Ribonuclease VapC from a Thermoprotei archaeon, the toxin half of a toxin–antitoxin pair, offered an antibody a site of mixed character. Greasy side chains at the start of the chain and on a strand lay beside lysines, an arginine and several acids, some of them in flexible loops. A binder there had to cover hydrocarbon without burying charge unpaired, and to place its own charges near opposite partners. The antibody was an Fv, one heavy and one light variable domain. Nothing was tested at the bench: the structures, and every effect on binding described here, are a model's predictions.

The target sequence was: MMAEYLVDASALYPLILKLREEILSYADKLAVLDLTLYEVGNVLWKEHKKGKIKDLGSSAALFQEALAPLNRLTVDNLEEVLKVAVERNLTFYDASYVYVAEKLSLKLVTEDEEILEKCSDAVNLEIFSKSLRAQE

The starting antibody, heavy chain then light, was: VH: QVQLQQSGPELVRPGVSVKISCKGSGHDLTYSFFHWVRQSHVKSLEWIGVIELSNGYTNYNQRFKGKATMTVDKSSSTAYLELARLTSEDSAIYYCSRGDYDNVMVLEYWGQGTTLTVSS VL: DIMLTQSPLSLPVSLGDQASISCRSSQGLNFDFAGNRLEWYLQKPGQSPKLLIYKGSNRASGVPDRFSGSGSGTDFILKISRVEAEDLGVYYCFQSKSIPTTFGGGTKLEIK

Co-folded model of the target and the binder:
């Protein structure tokens, strides 16, 4: 694995939709949390309820295939995540991404405006896309 | 006090593979992060990657894609670095280092180094 | 990749002199919570590198207080208040802000 980026669900979901199978060519650079699977599943469920998903089985398969090769990281320190959450008034879930990214020297990729405002090193998909292109 | 003992020097021909070991001892190493770094006359110090002993989490410098493979043996607290398709450009001293408990990307303890010579 | 530029490349001193070594980073090395991701190492001839300073300014265990690190963002300095013979060797800065983590090119501290 050569992960440089930790991607949360807010960025991963639209990224998978845009790139589809092409995301596999970047998979070795991307990490997610165990939490990310549950978050993506919840987004799919909500989009289905809104009628935005034509074929739930096909959509679930696309996301399953895109997630499978990604590096899945875990949170191992409750106290340190809580310190991050309290200091920046973030949810524990959002703070988990910030904590892991800083611990492992990864760049956090998110479309969540609260994280982007509160965390100086977080980048959105636009900046992320430019960074990937520059490495090519 | 943590101590890191690396395997001995290697003299090999181009095109083969070699596997270097790094055995940790001393304090509890269960949650340790082991790093690999090489030092050559030309390029000085280059970080190869990191591996977590407890779960096998790995992260590699992209420059070593397809060249380096890191593994661990939890029962012996030993990290391994395998180098494939060796060329003379791979001749260097290879170090292992253990990350600090609180700052896992800080290279706190270092092994003695393993000299690899690739000659035809 | 983050590039670290050390200066000077060679620093001749007399024993007892003060020495200053600079490390400049192509990008900021601070995290919001993990602090400055810049370390200093000393490598004596024939030996492995040894950690001197971590997170910009914290002395590692057993490192004499004549060593001090300072700086933030992109500019970092290692100072030795009174150079002793055991301080001679090559000093490297190292960043762990971004993968791949990278070393500076080194500064050789040597006798005039």
């Amino acid at each position: 694995m050569m992960a440089e980026y930790l991607v949360d669900a807010s960025a991963l979901y639209p990224l998978i939709l845009k790139l589809r199978e092409e995301i596999l060519s970047y998979a070795d650079k991307l990490a997610v949390l165990d939490l990310t699977l549950y978050e993506v599943g919840n987004v799919l469920w909500k989009e289905h309820k809104k009628g935005k998903i034509k074929d739930l089985g096909s959509s679930a398969a696309l996301f399953q295939e895109a997630l499978a090769p990604l590096n899945r990281l875990t949170v191992d320190n409750l106290e340190e995540v809580l310190k991050v959450a309290v200091e920046r008034n973030l949810t524990f879930y959002d703070a988990s991404y910030v904590y892991v990214a800083e611990k492992l020297s990864l760049k956090l990729v998110t479309e969540d405006e609260e994280i982007l405002e509160k965390c100086s090193d977080a980048v959105n998909l636009e900046i992320f896309s430019k960074s990937l292109r520059a490495q090519e | 006090q943590v101590q890191l003992q690396q395997s001995g020097p290697e003299l090999v021909r181009p095109g083969v593979s070699v596997k270097i070991s790094c055995k940790g001892s001393g304090h509890d190493l269960t949650y340790s992060f082991f790093h690999w770094v090489r030092q050559s006359h030309v390029k000085s110090l280059e970080w190869i990657g990191v591996i977590e002993l407890s779960n096998g989490y790995t992260n590699y410098n992209q420059r070593f894609k397809g060249k380096a493979t890191m593994t661990v043996d939890k029962s012996s607290s030993t990290a391994y670095l395998e180098l494939a398709r060796l060329t003379s450009e791979d001749s260097a001293i290879y170090y292992c280092s253990r990350g600090d408990y609180d700052n896992v990307m800080v290279l706190e303890y270092w092994g003695q180094g393993t000299t690899l010579t690739v000659s035809s | 990749d983050i590039m670290l530029t050390q200066s000077p490349l060679s620093l001749p001193v007399s024993l007892g002199d003060q020495a200053s070594i600079s490390c400049r980073s192509s990008q900021g090395l601070n995290f919001d919570f993990a602090g400055n991701r810049l370390e200093w190492y000393l490598q004596k001839p024939g030996q492995s590198p040894k950690l001197l300073i971590y997170k910009g300014s914290n002395r590692a265990s057993g490192v004499p207080d004549r060593f001090s690190g300072s700086g933030s963002g992109t500019d970092f300095i290692l100072k030795i208040s009174r150079v002793e013979a055991e301080d001679l060797g090559v000093y490297y800065c190292f960043q762990s802000k971004s993968i791949p983590t990278t070393f500076g090119g080194g500064t050789k501290l040597e006798i005039k």

Residues are numbered sequentially along each chain, not by an antibody scheme. In the starting model the heavy chain covered target M1, M2, L73, K103 and L104, chiefly through F33, Y57, N59 and V104, while heavy K65 formed a salt bridge with target D28. The light chain sat over target V84, E87, R88, V98 and E102 with F33, and reached target S105 and D121 through its first and third loops. Each mutant was compared with the best design so far, the parent.

The first mutant carried two replacements, heavy T58D in CDR-H2 and light D32T in CDR-L1. Heavy T58 had only grazed target M1. Light D32 had formed a salt bridge with target R88 and hydrogen bonds to S120, but it also lay close to two target acids, E102 and D121. Toward the target, the double mutant was predicted to be the stronger binder, and it became the parent. Heavy D58 now hydrogen-bonded through its side chain to the backbone of target M1, and light T32 bonded to D121. Relief of the repulsion between acids may have outweighed the lost salt bridge, though the two replacements were not separated.

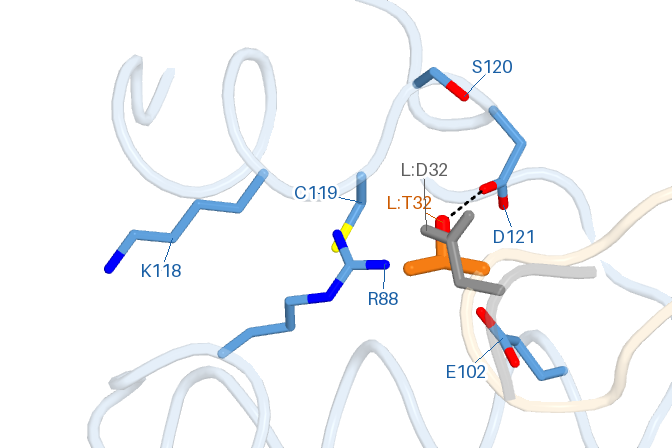
Light D32T, with the old side chain in gray, the new one in orange and target residues, including R88, E102, S120 and D121, in blue. These views use one predicted model apiece and draw its polar contacts as dashes; the description keeps to bonds found in a majority of the models.

Next came heavy M105Y, in CDR-H3. M105 had packed against target L104 and S105. The mutant probably bound less strongly, by the model's estimate, and the parent was kept. Y105 still covered L104 but lost S105. Nearby, heavy F33 let go of L104 and light I99 lost its backbone pairing with S105, while heavy Y101 gained contacts with target D76 and K103. The bulkier aromatic ring perhaps fitted this spot less well than the slim methionine.

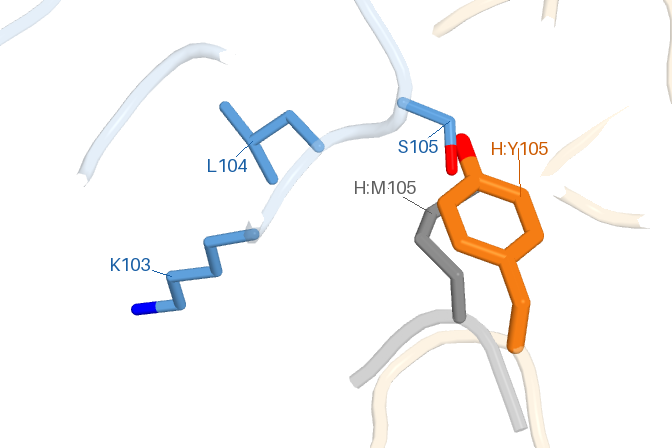
Heavy M105Y beside target K103, L104 and S105.

Heavy Y57W, in CDR-H2, was then combined with light S96L, in CDR-L3. Y57 had lain against target M1, L73 and L104; S96 had given a backbone hydrogen bond to S105. With this pair, the predicted affinity of the binder for the target fell, and the parent stood. L96 kept its backbone bond, but W57 held no lasting contact with the target, and heavy M105 lost S105. Tryptophan may have been too large for the space tyrosine had filled, although the pairing leaves the blame unassigned.

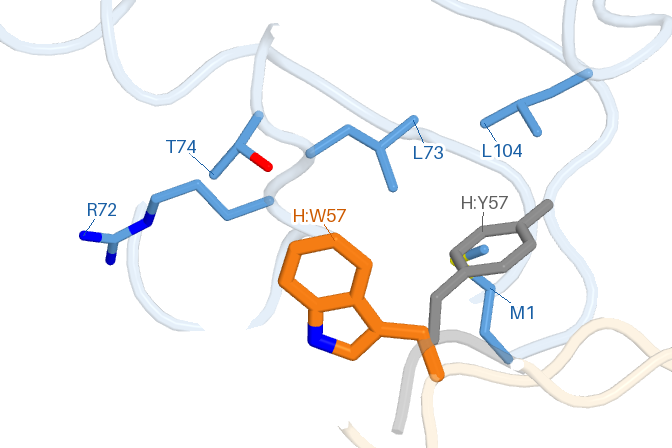
Heavy Y57W near target M1, L73 and L104.

Another double mutant joined heavy D58L to light K97Q, in CDR-L3. D58 had bonded through its side chain to the backbone of target M1, whereas K97 had sat near the like-charged K107. Binding after these replacements was predicted to be much weaker, so the parent was retained. The model could place neither new side chain with confidence. Leucine cannot form the hydrogen bond that aspartate's side chain made, which is one plausible cause; the share owed to K97Q is unknown.

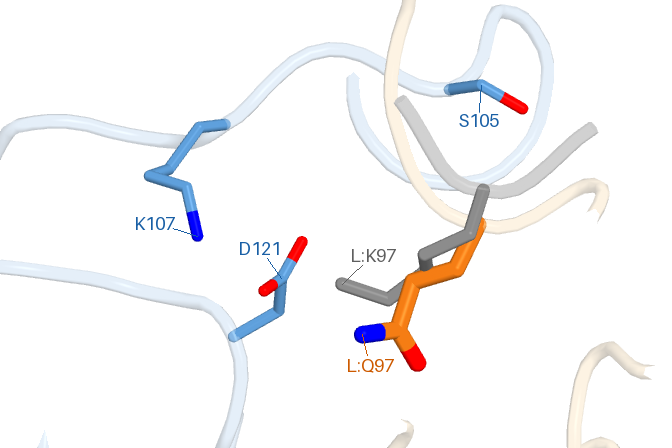
Light K97Q near target S105, K107 and D121.

Heavy N59S, in CDR-H2, was a single replacement. N59 had packed on target M1 and M2 and hydrogen-bonded through its side chain to the backbone of A3. Toward the target, this mutant was predicted to be the weaker binder, and it was set aside. S59 kept the bond to A3 but lost the packing on both methionines. Heavy Y60 also lost its backbone pairing with M1, though it gained packing on M2. The shorter serine probably had too little surface to cover the methionines.

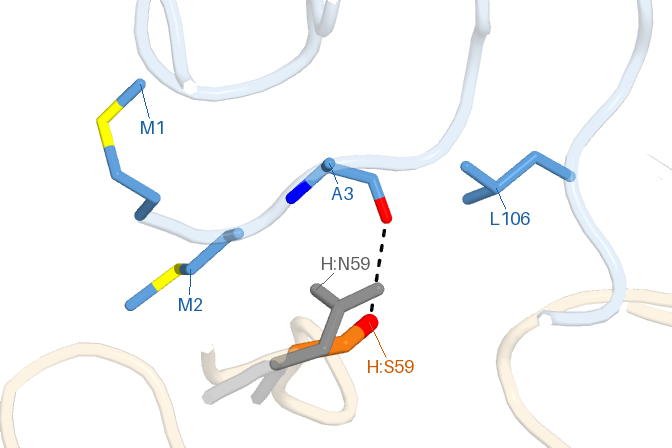
Heavy N59S near target M1, M2 and A3.

Heavy Y101K, in CDR-H3, replaced a residue that had made no steady contact with the target in the parent. The mutant probably bound more strongly, according to the prediction, and it became the new parent. K101 itself touched nothing on the target either; the one change noted was that heavy F33 now packed on target K103. The contacts do not explain the gain.

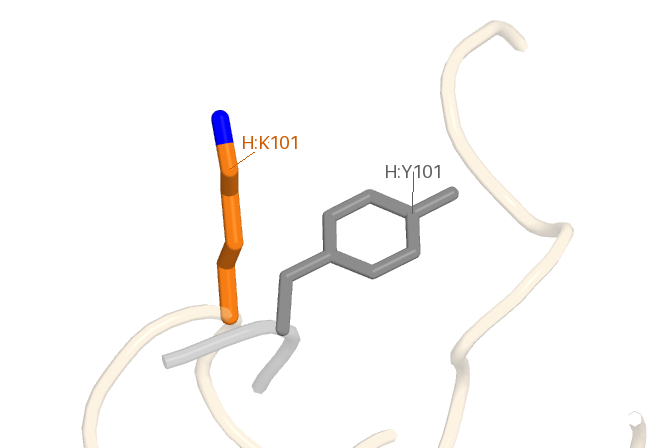
Heavy Y101K, with no target residue close enough to be drawn.

In light I99R, the replacement fell in CDR-L3, where I99 had packed on target S105 and paired with it backbone to backbone. With arginine there, the predicted affinity fell sharply, and the parent was kept. R99 packed on target M2 and bonded to the backbones of A3 and L104, but both contacts with S105 were gone. Heavy F33 moved from K103 to M2, and heavy Y57 lost L73 and L104. A long, charged side chain in place of a compact, greasy one probably disturbed the surrounding packing.

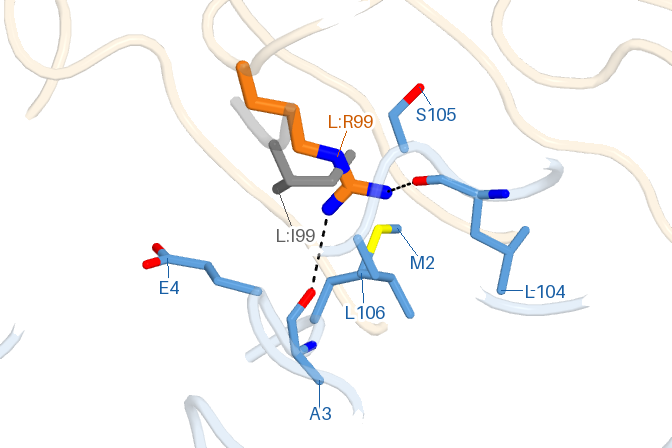
Light I99R near target M2, A3, L104 and S105.

Light F31R, in CDR-L1, was made together with light T101V, in CDR-L3. F31 had packed on target E102, S105 and D121, and T101 had made no steady contact. Binding after the two replacements was predicted to be stronger, and the double mutant became the parent. R31 stayed against E102, formed a salt bridge with D121 and hydrogen-bonded to the backbone of L106; V101 merely brushed S105. Arginine's positive charge suited this acidic patch, a likely source of the gain, though V101 could have contributed.

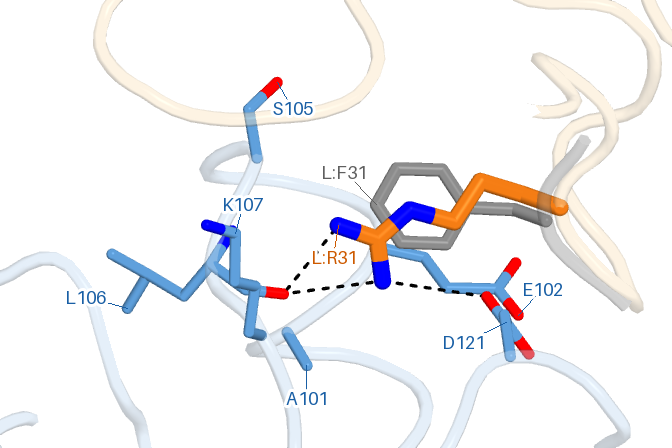
Light F31R near target E102, S105, L106 and D121.

Heavy F33P, in CDR-H1, was paired with light P100E, in CDR-L3. F33 had packed on target K103 and L104, while P100 had only skimmed E4. Toward the target, the mutant was predicted to be a far weaker binder, and the parent remained. P33 made no steady contact, and heavy M105 lost L104 and S105. E100 faced the like-charged E4. Proline is smaller and lacks the aromatic ring, so lost coverage is a fair inference, with the new acid a possible accomplice.

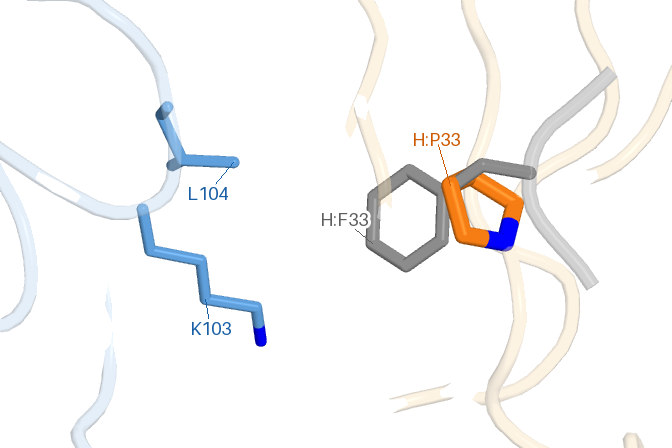
Heavy F33P near target K103 and L104.

Light R31F was next, combined with light P100D. R31 had held target D121 by a salt bridge and the backbone of L106 by a hydrogen bond; P100 had again only skimmed E4. This mutant probably bound less strongly, in the model's judgment, and the parent was kept. F31 packed on E102, S105 and D121 but could replace neither polar link. D100 lay near the like-charged E4, and heavy M105 lost L104 and S105. Loss of the charge pairing may have mattered, but either replacement could have done the harm.

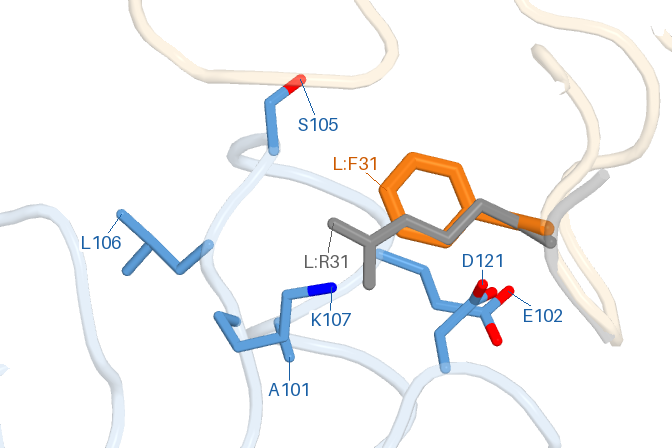
Light R31F near target E102, S105, L106 and D121.

Light T32H, in CDR-L1, was joined by light S98H, in CDR-L3. T32 had bonded through its backbone to target E102 and through its side chain to D121, and had packed on C119; S98 had barely met S105. With both histidines, the predicted affinity fell, and the parent stood. H32 kept the backbone bond and turned to R88, giving up C119 and D121, while H98 packed on K107. The larger ring may have suited the spot held by threonine less well, but the pair cannot be untangled.

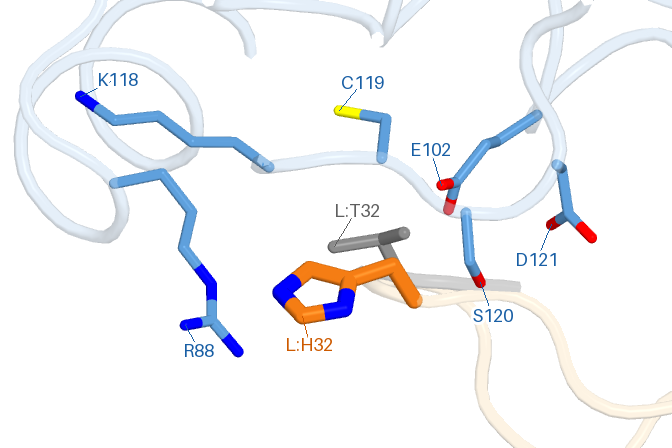
Light T32H near target R88, E102, C119 and D121.

Light I99V revisited the CDR-L3 position where isoleucine packed on target S105 and paired with its backbone. Binding after this replacement was predicted to be about the same, and the parent was carried on unchanged. V99 kept both contacts and added packing on E4, while heavy D58 lost its backbone pairing with M1. The two side chains are both branched, greasy and similar in size, which probably accounts for the small difference.

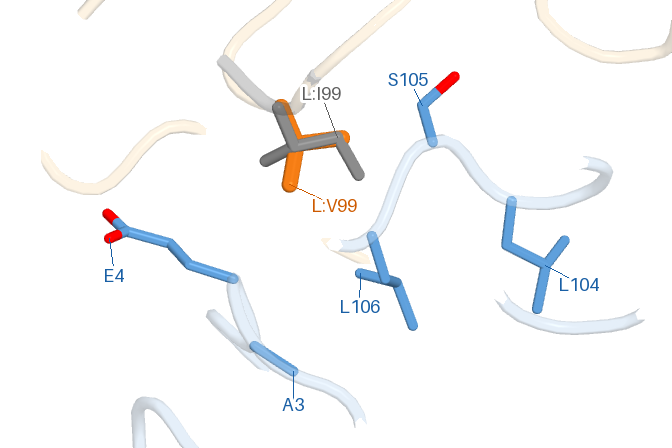
Light I99V near target E4, L104 and S105.

Heavy D58T was then combined with light I99L. D58 had bonded to target M1 through both backbone and side chain, and I99 had held S105 as before. Toward the target, the mutant was predicted to be the weaker binder, and the parent was kept. L99 preserved its contacts, but T58 only grazed M1. Heavy N59 also lost M1, and heavy M105 lost S105. The missing bonds at position 58 are the likelier reason, though leucine is not cleared.

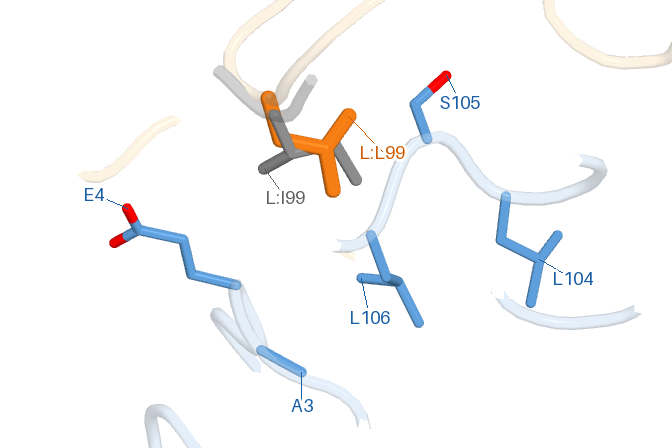
Light I99L near target E4, L104 and S105.

Light R31W was paired with light V101P, in CDR-L3. R31 had its salt bridge to target D121, its bond to the backbone of L106 and its packing on E102; V101 had just brushed S105. The mutant probably bound much less strongly, as modelled, and the parent remained. W31 packed on E102, S105, L106 and D121, yet broad contact did not make up for the loss. P101 touched nothing steadily. An uncharged ring cannot pair with D121 as arginine did, but proline may also have contributed.

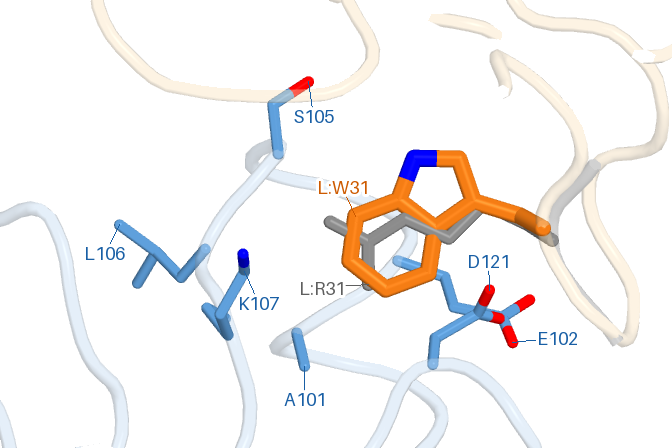
Light R31W near target E102, S105, L106 and D121.

The best design was therefore the parent that had stood since light F31R and T101V were added. It carried heavy T58D and Y101K with light F31R, D32T and T101V, and was predicted to bind far more strongly than the starting antibody.

The final antibody, heavy chain then light, was: VH: QVQLQQSGPELVRPGVSVKISCKGSGHDLTYSFFHWVRQSHVKSLEWIGVIELSNGYDNYNQRFKGKATMTVDKSSSTAYLELARLTSEDSAIYYCSRGDKDNVMVLEYWGQGTTLTVSS VL: DIMLTQSPLSLPVSLGDQASISCRSSQGLNRTFAGNRLEWYLQKPGQSPKLLIYKGSNRASGVPDRFSGSGSGTDFILKISRVEAEDLGVYYCFQSKSIPVTFGGGTKLEIK

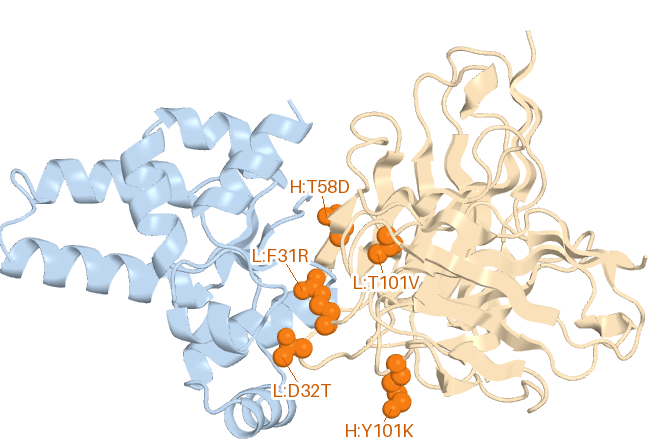
The whole final complex, with the target in pale blue, the antibody in pale orange and the side chains that differ from the start as orange spheres.

What the predictions favored was a greasy, close-fitting heavy chain beside a light chain with well-placed polarity. Around target M1, M2 and L104, they favored methionine at heavy 105 and asparagine at heavy 59, each supported by a single replacement. Phenylalanine at heavy 33 and tyrosine at heavy 57 also looked valuable, but were tested only in pairs. Aspartate at heavy 58 served best where its side chain could bond to the backbone of M1; leucine and threonine both fared worse, again in company.

On the light chain, position 31 favored arginine, facing target D121, over phenylalanine or tryptophan, and position 32 favored small, neutral threonine over aspartate or histidine. All those comparisons involved a second replacement. Position 99 wanted a compact, greasy side chain: isoleucine and valine were nearly equal, and arginine alone was strongly disfavored. Lysine at heavy 101 helped for reasons the contacts do not show.

The things to avoid were long charged groups at light 99, loss of greasy cover over the methionines, and, more tentatively, acids at light 100, close to target E4.